# Mutational analysis of a nanobody designed against a GIY-YIG nuclease family protein

The target is a GIY-YIG nuclease family protein from Methylothermaceae.

Target sequence: MLTDQPGTYVLWLRCAIQGERPIGKLGTLHLQPGYYAYVGSAFGPGGLRARIQHHLRTPKRPHWHIDYLREVTIAQEIWFIHGDRCMEHRWAGRLAQLPEVRIPLAGFGSSDCRCPAHLFHCKSVLQPFPDPGLQRFRT

Starting nanobody, numbered sequentially along the chain: QVQLVESGGGLVQVGGSLRLSCVVSGSVLSLDLMGWYRQAPGKRREMVADIFRSGTTKYAGSVKGRFTISRDNAKKTSYLQMNNVKPEDTGVYYCRLETLREYWGQGTQVTVSS

Predicted complex (target, then binder):
Amino acid sequence: MLTDQPGTYVLWLRCAIQGERPIGKLGTLHLQPGYYAYVGSAFGPGGLRARIQHHLRTPKRPHWHIDYLREVTIAQEIWFIHGDRCMEHRWAGRLAQLPEVRIPLAGFGSSDCRCPAHLFHCKSVLQPFPDPGLQRFRT
Amino acid sequence: QVQLVESGGGLVQVGGSLRLSCVVSGSVLSLDLMGWYRQAPGKRREMVADIFRSGTTKYAGSVKGRFTISRDNAKKTSYLQMNNVKPEDTGVYYCRLETLREYWGQGTQVTVSS
Repeated sequence: MLTDQPGTYVLWLRCAIQGERPIGKLGTLHLQPGYYAYVGSAFGPGGLRARIQHHLRTPKRPHWHIDYLREVTIAQEIWFIHGDRCMEHRWAGRLAQLPEVRIPLAGFGSSDCRCPAHLFHCKSVLQPFPDPGLQRFRT
Repeated sequence: QVQLVESGGGLVQVGGSLRLSCVVSGSVLSLDLMGWYRQAPGKRREMVADIFRSGTTKYAGSVKGRFTISRDNAKKTSYLQMNNVKPEDTGVYYCRLETLREYWGQGTQVTVSS
């Protein structure tokens, strides 16, 4: 269950279109059908609940890289883990090494991180990581 | 509890026009994909039109150029403008919302008379 405690998440977005999408000043994302996985963490006020609700709500203007993608995708499910230890780099690294996963636009969501990317694409939602305490939020 | 309520269905003559509305009520986190589907007697439910939050649309080939989907995010409403209707457009029209799960309305009947 999502709470206001800190933690790490993967937001899975279904994409049913093909095309190009400008992502602020970062560049152009070449949309492909399938699923996008966005890895992030929430250690500020309101924790995981507030951060995930923010990504799901539609802002009047895009501020984050993910806001541009959310306008043309459908939230599918969310993996999360509560805890004081940030798993963001570990989870992004694990996704980056999987053969079925692509990095569609370098630097997406990673301005403060030396990770190659925090956005990934694949043909299906993957099996959740085996990390203890990982939970899935679906309706 | 999320509810989708269609309105605007009814009887329309061939070549005429009709506008369907769908209002989303209740606590929903986002309105990612709103759409309209239809089902004629004895047939499977089929997609008519979809619209993303960006305003990007997709249409079934059979309605392209005749039907227009739009949305008003502030009113949590989607619209299906049906122009130049044909007898094959007859059926029950369902509003759909997809975000984390699917939500469906109860449907509204559209009958095209010749």

Every structure and binding outcome here is a computed prediction, and none comes from measurement.

Round 1. The starting nanobody receives L33I/R53Y. Its L33, in CDR1, rests on target I74, while its R53, in CDR2, lies against target T58, R70 and E71 and hydrogen-bonds to T58 and the L56 backbone. The result is a large predicted loss, and the starting design remains the running best. The variant cannot be placed reliably on the target, so neither mutation can be singled out.

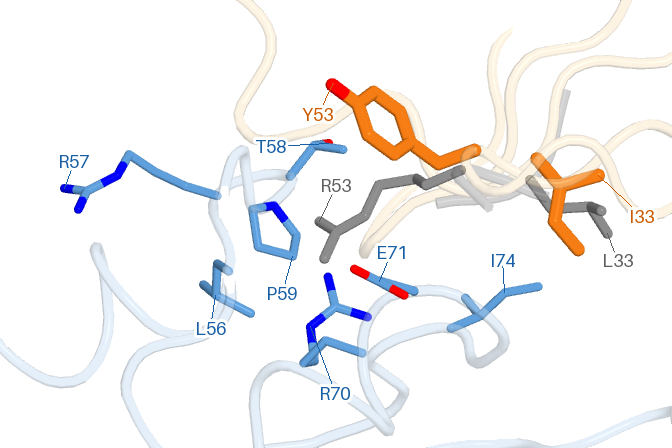
Binder mutations L33I/R53Y are shown near target L56, T58, R70, E71 and I74, with old side chains gray, new ones orange and target residues blue. In every panel, a dashed line is a polar contact in that particular model; the text follows the consensus of the predictions, so the two can differ.

Round 2. Y103W enlarges a CDR3 aromatic residue that only grazes target T139. The prediction is essentially unchanged, and the mutation is not kept. The tryptophan makes no persistent contact with the target, which suggests that its larger ring has little to offer at this edge of the interface.

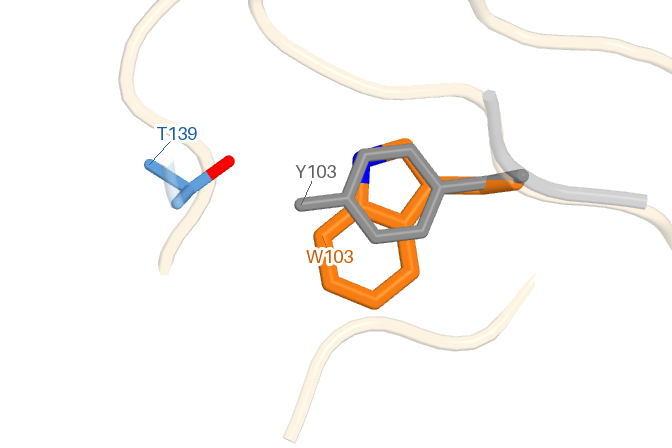
Binder mutation Y103W is shown beside target T139.

Round 3. F52A removes a CDR2 ring that sits against target I17, V72 and I74. A large predicted loss follows, and phenylalanine stays. No dependable binding arrangement emerges, probably because a methyl group is too small to cover these three hydrophobic side chains.

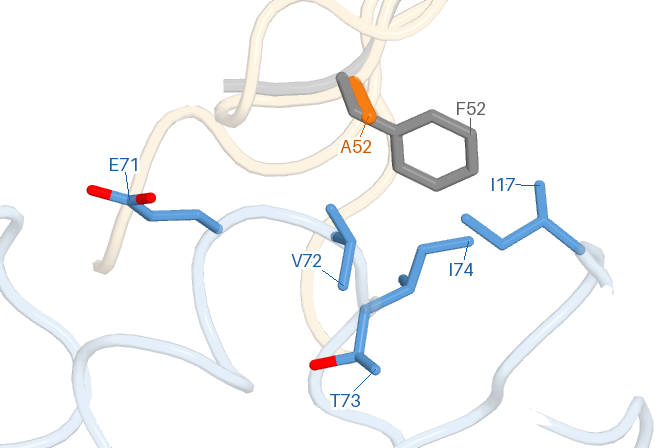
F52A is overlaid on the earlier design's pose, near target I17, V72 and I74.

Round 4. In CDR3, E98W replaces a glutamate that forms a salt bridge with target R14 and touches target I74. The mutation brings a predicted loss and is dropped. Tryptophan lies against both residues but cannot pair with the arginine's charge, a likely cause of the decline. Binder K58 also loses its hydrogen bond to the backbone of target A16.

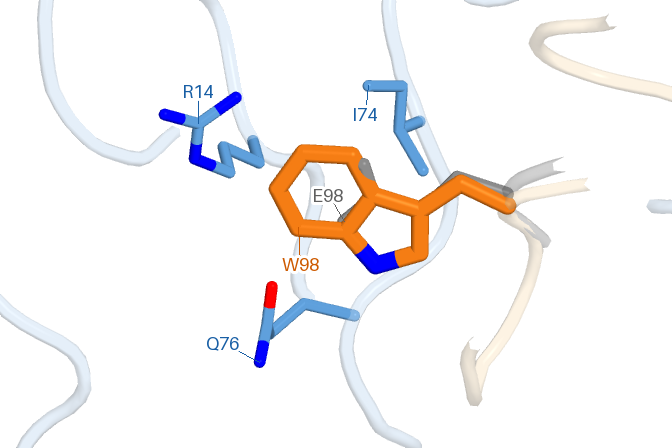
Binder mutation E98W is drawn with target R14, I74 and Q76.

Round 5. R53S/K58Y alters two CDR2 residues: the arginine contacting target L56, T58, R70 and E71, and the lysine bonded to the backbone of target A16. The predicted loss is large, leaving the running best as it is. No reliable complex is modelled. Removing two long hydrogen-bond donors may be responsible, but their contributions cannot be separated.

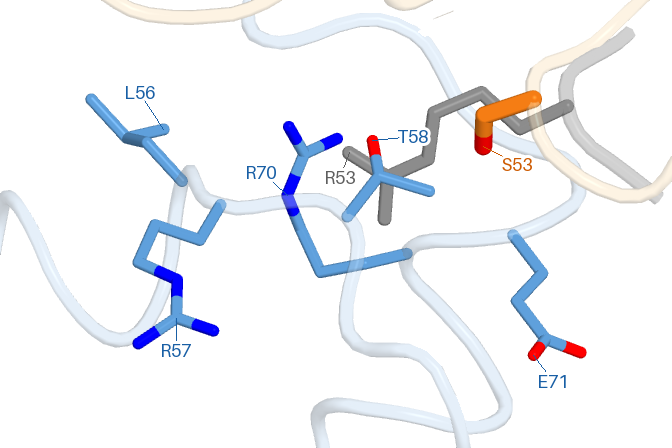
Binder mutation R53S appears with target L56, T58, R70 and E71.

Round 6. S30G/M34L changes CDR1, where S30 leans on target L56 and M34 has no lasting target contact. The pair yields a predicted gain and becomes the running best. Binder G30 only brushes target L56 and T58, and L34 stays out of contact. Elsewhere, binder L29 reaches target Q53, the binder L31 backbone hydrogen-bonds to target T58, and binder S54 adds a bond to the target E71 backbone. Binder R53 gives up its hydrogen bonds to target L56 and T58. The loop may settle more favorably, through either glycine's backbone freedom or altered internal packing around the leucine.

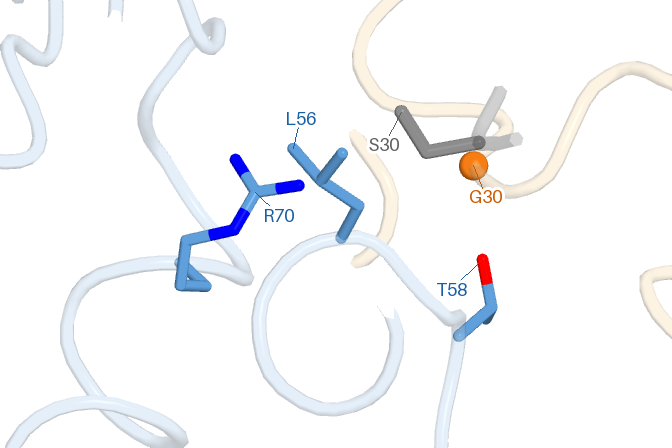
Binder mutation S30G is shown near target L56, T58 and R70.

Round 7. F52L substitutes a branched aliphatic side chain for the ring on target I17, V72 and I74. This is a predicted gain, and L52 joins G30 and L34 in the running best. Leucine keeps all three partners, although binder S54 loses its added bond to the target E71 backbone. Leucine may fit this aliphatic patch more comfortably, but the contacts alone do not explain the improvement.

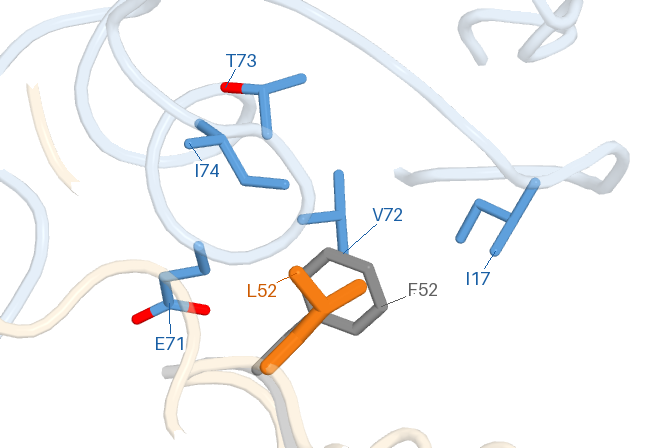
Binder mutation F52L is drawn against target I17, V72 and I74.

Round 8. L52M/R53Y replaces that leucine and the adjacent arginine, which now touches target T58 and E71 and sits near the like charge of target R70. A predicted loss results, and neither mutation is retained. Methionine contacts target V72, T73 and I74 but misses I17, while tyrosine meets target T58, P59 and E71. Binder L100 also loses contact with target T139. Poorer coverage of I17 is a plausible cause, though this pair alone cannot establish it.

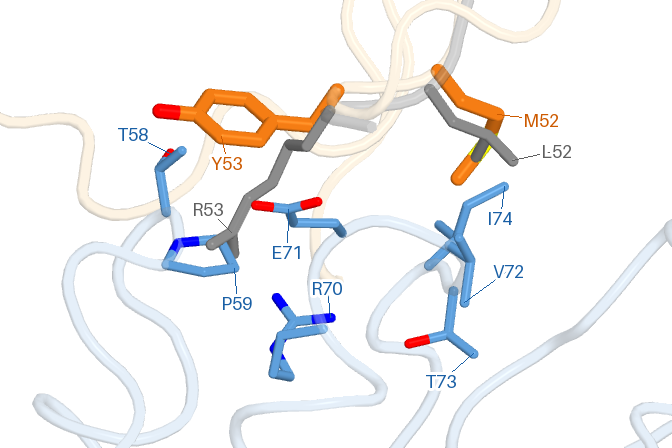
Binder mutations L52M/R53Y appear with target T58, P59, E71, V72, T73 and I74.

Round 9. D32M/R101S spans CDR1 and CDR3. Binder D32 forms a salt bridge with target R70, touches I74 and hydrogen-bonds to the A75 backbone, whereas binder R101 merely skims target T139. The variant is discarded after a large predicted loss. Its placement is uncertain, but the aspartate's richer interactions make D32M the likelier cause, since methionine cannot reproduce its polar bonds.

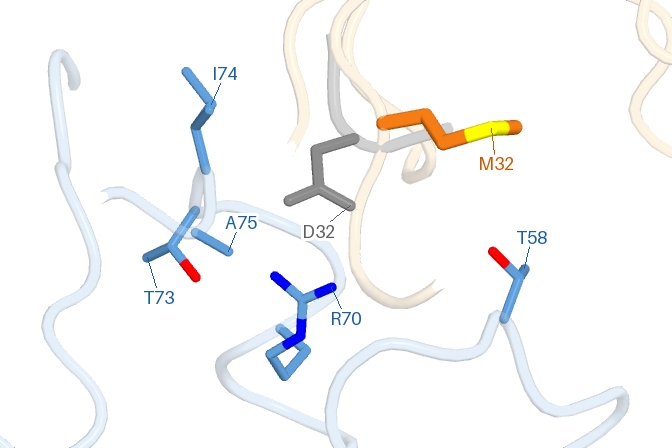
D32M is superimposed on the earlier design's pose, beside target R70, I74 and A75.

Round 10. L33I/R53E changes the leucine on target I74 and reverses the charge of the arginine beside target T58, R70 and E71. The outcome is a large predicted loss, so the running best stands. There is no trustworthy model of the new contacts. Glutamate might attract target R70 yet be repelled by E71, and isoleucine, which branches closer to the backbone than leucine, might fit poorly against I74.

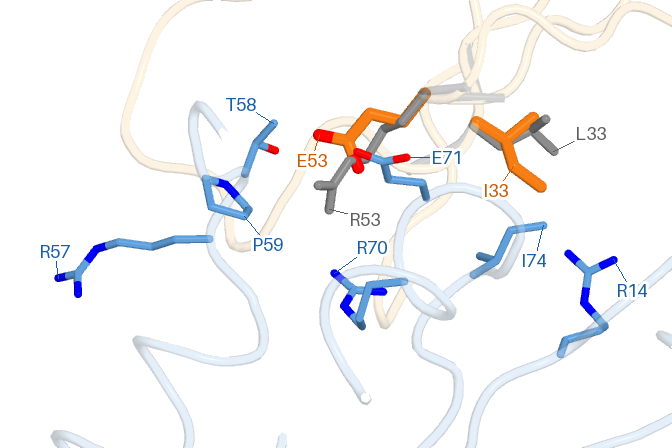
L33I/R53E is laid over the earlier design's pose, with target T58, R70, E71 and I74.

Round 11. R53Y is made alone, replacing the arginine that rests on target T58 and E71. The prediction holds level, and arginine is retained. Tyrosine touches the same two residues, so a positive charge appears dispensable here. This points to L52M as the source of the loss in round 8. It also casts suspicion on L33I in round 1, although the arginine makes additional hydrogen bonds in that earlier background.

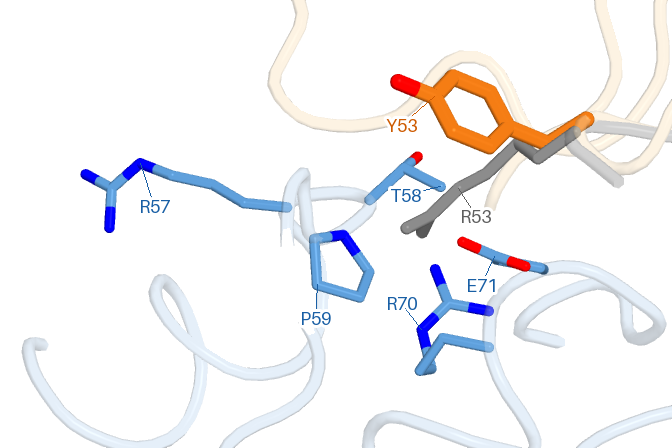
Binder mutation R53Y is shown among target T58, P59, R70 and E71.

Round 12. G30Q/S54Y enlarges two small residues. Binder G30 lightly touches target L56 and T58, and binder S54 sits against target E71, sharing a backbone-to-backbone hydrogen bond with it. Together the mutations give a large predicted loss and are set aside. Glutamine contacts target L56. Tyrosine still touches target E71, but the hydrogen bond now goes to the target P59 backbone, and binder R53 loses contact with E71. Added bulk at either position may shift the loops out of register.

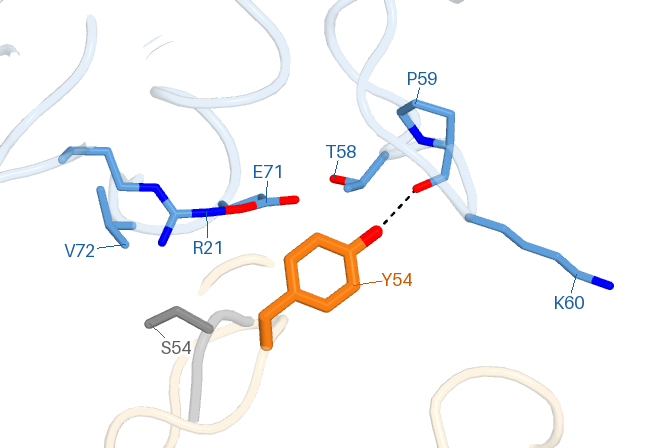
Binder mutation S54Y is drawn near target T58, P59, E71 and V72.

Round 13. D32F/T99P replaces the aspartate engaged with target R70, I74 and A75, along with a CDR3 threonine in marginal contact with target I74 and A75. A large predicted loss rules the pair out, and no credible bound arrangement is found. Phenylalanine cannot form the salt bridge, and proline may distort the backbone next to binder E98 and L100. Either could account for the result.

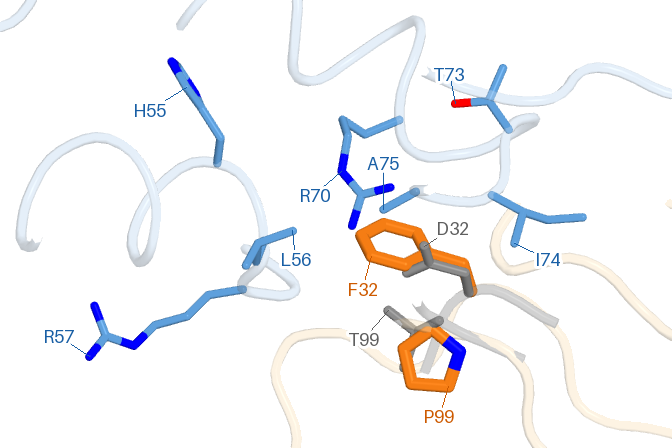
D32F/T99P is overlaid on the earlier design's pose, near target R70, I74 and A75.

Round 14. L100D mutates a CDR3 leucine that nestles among target L56, A75, Q76, I78, F137 and T139 and forms a main-chain hydrogen bond with A75. This single mutation causes a large predicted loss, so leucine stays. The variant has no well-defined position on the target. The likely reason is the cost of burying a charge in largely nonpolar surroundings, compounded by the loss of leucine's hydrophobic surface.

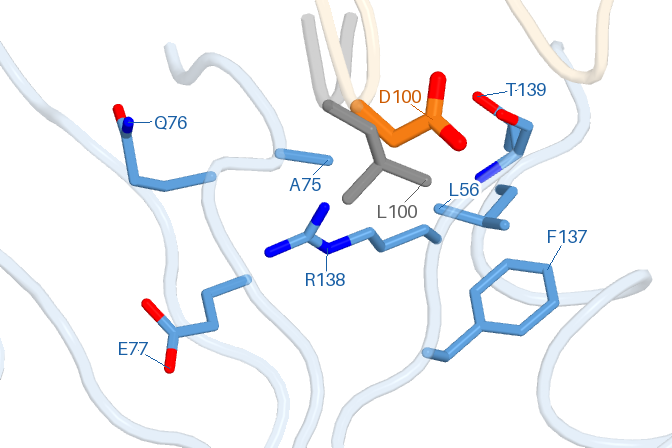
L100D is placed on the earlier design's pose, among target L56, A75, Q76, F137 and T139.

Round 15. G30S/R53S restores serine where glycine skims target L56 and T58, and shortens the arginine lying on target T58 and E71. The pair shows a predicted loss and is not carried forward. Binder S30 only grazes target L56 and R70, binder S53 keeps target E71 but not T58, and binder L100 loses target T139. Reduced CDR1 flexibility, the shorter reach at position 53, or both may be responsible.

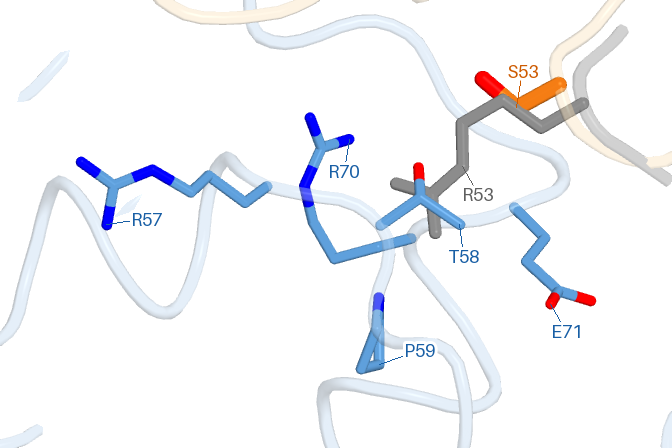
Binder mutation R53S is shown with target T58, P59, R70 and E71.

Round 16. L52K/Y103L changes the leucine on target I17, V72 and I74 and the tyrosine that, in the running best, hydrogen-bonds to target T139. The predicted loss is large, and both mutations are dropped. No reliable interface is available to inspect. A charged lysine would be expected to suit the hydrophobic patch poorly, though removal of the tyrosine's hydrogen bond may contribute.

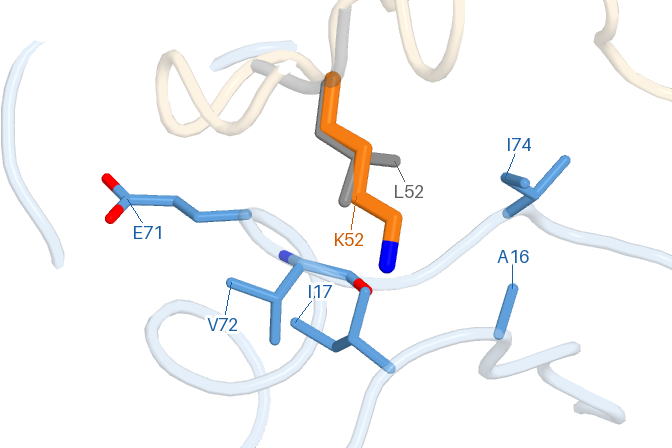
L52K is superimposed on the earlier design's pose, beside target I17, V72 and I74.

Round 17. D32Y alone replaces the aspartate that pairs with target R70, touches I74 and bonds to the A75 backbone. It produces a large predicted loss, and the running best is unchanged. The complex cannot be modelled with confidence, presumably because a bulky neutral ring is a poor substitute for a compact carboxylate. Losing this aspartate could therefore also explain rounds 9 and 13.

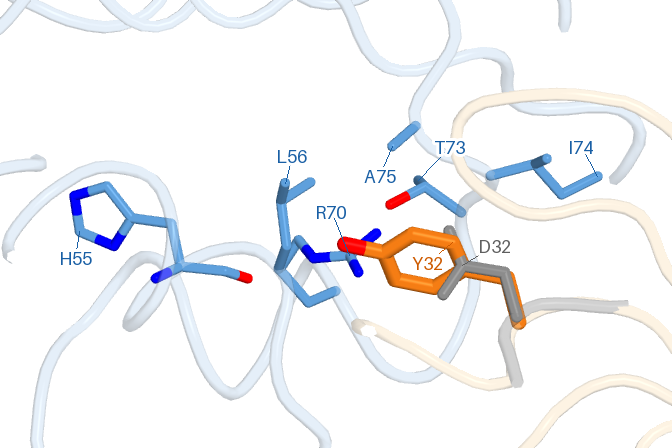
D32Y is laid over the earlier design's pose, with target R70, I74 and A75.

The best design overall is that of round 7, carrying S30G/M34L/F52L. It has a confidently modelled interface and represents a large predicted gain over the start.

Final sequence: QVQLVESGGGLVQVGGSLRLSCVVSGSVLGLDLLGWYRQAPGKRREMVADILRSGTTKYAGSVKGRFTISRDNAKKTSYLQMNNVKPEDTGVYYCRLETLREYWGQGTQVTVSS

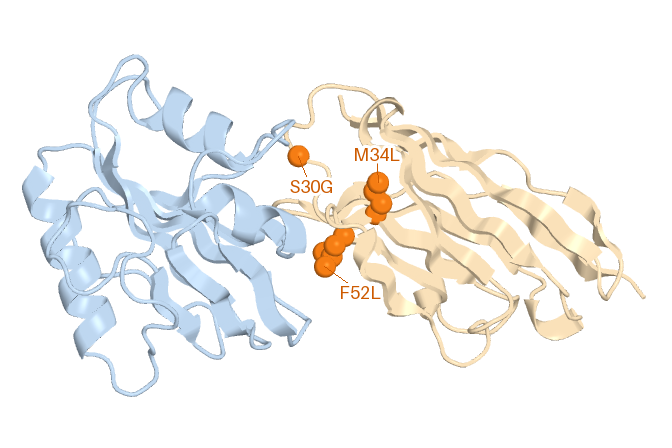
The whole final complex is shown with the target pale blue, the binder pale orange and the side chains that differ from the start as orange spheres.

The predictions favor a binder that covers the hydrophobic surface around target I74 and pairs acidic residues with the nearby arginines. Binder D32 serves target R70 and the A75 backbone, and binder E98 serves target R14. An aromatic replacement at either position lowers predicted binding, more severely at 32. Binder position 52 calls for a medium-sized hydrophobic side chain spanning target I17, V72 and I74, with leucine preferred to phenylalanine and apparently to methionine. Binder L100 supplies another nonpolar anchor against target L56, I78 and F137.

Around these anchors, the predictions support keeping binder L33 on target I74, the small S54 against target E71, and the G30/L34 combination, although this evidence comes only from paired mutations. Binder position 53 accepts arginine or tyrosine, both of which reach target T58 and E71, and a larger ring at 103 adds nothing apparent. The clearest changes to avoid are removing either salt bridge, shrinking position 52 to alanine and placing an acid at 100. Lysine at 52, isoleucine at 33 and added bulk at 30 or 54 are also disfavored, with less certainty.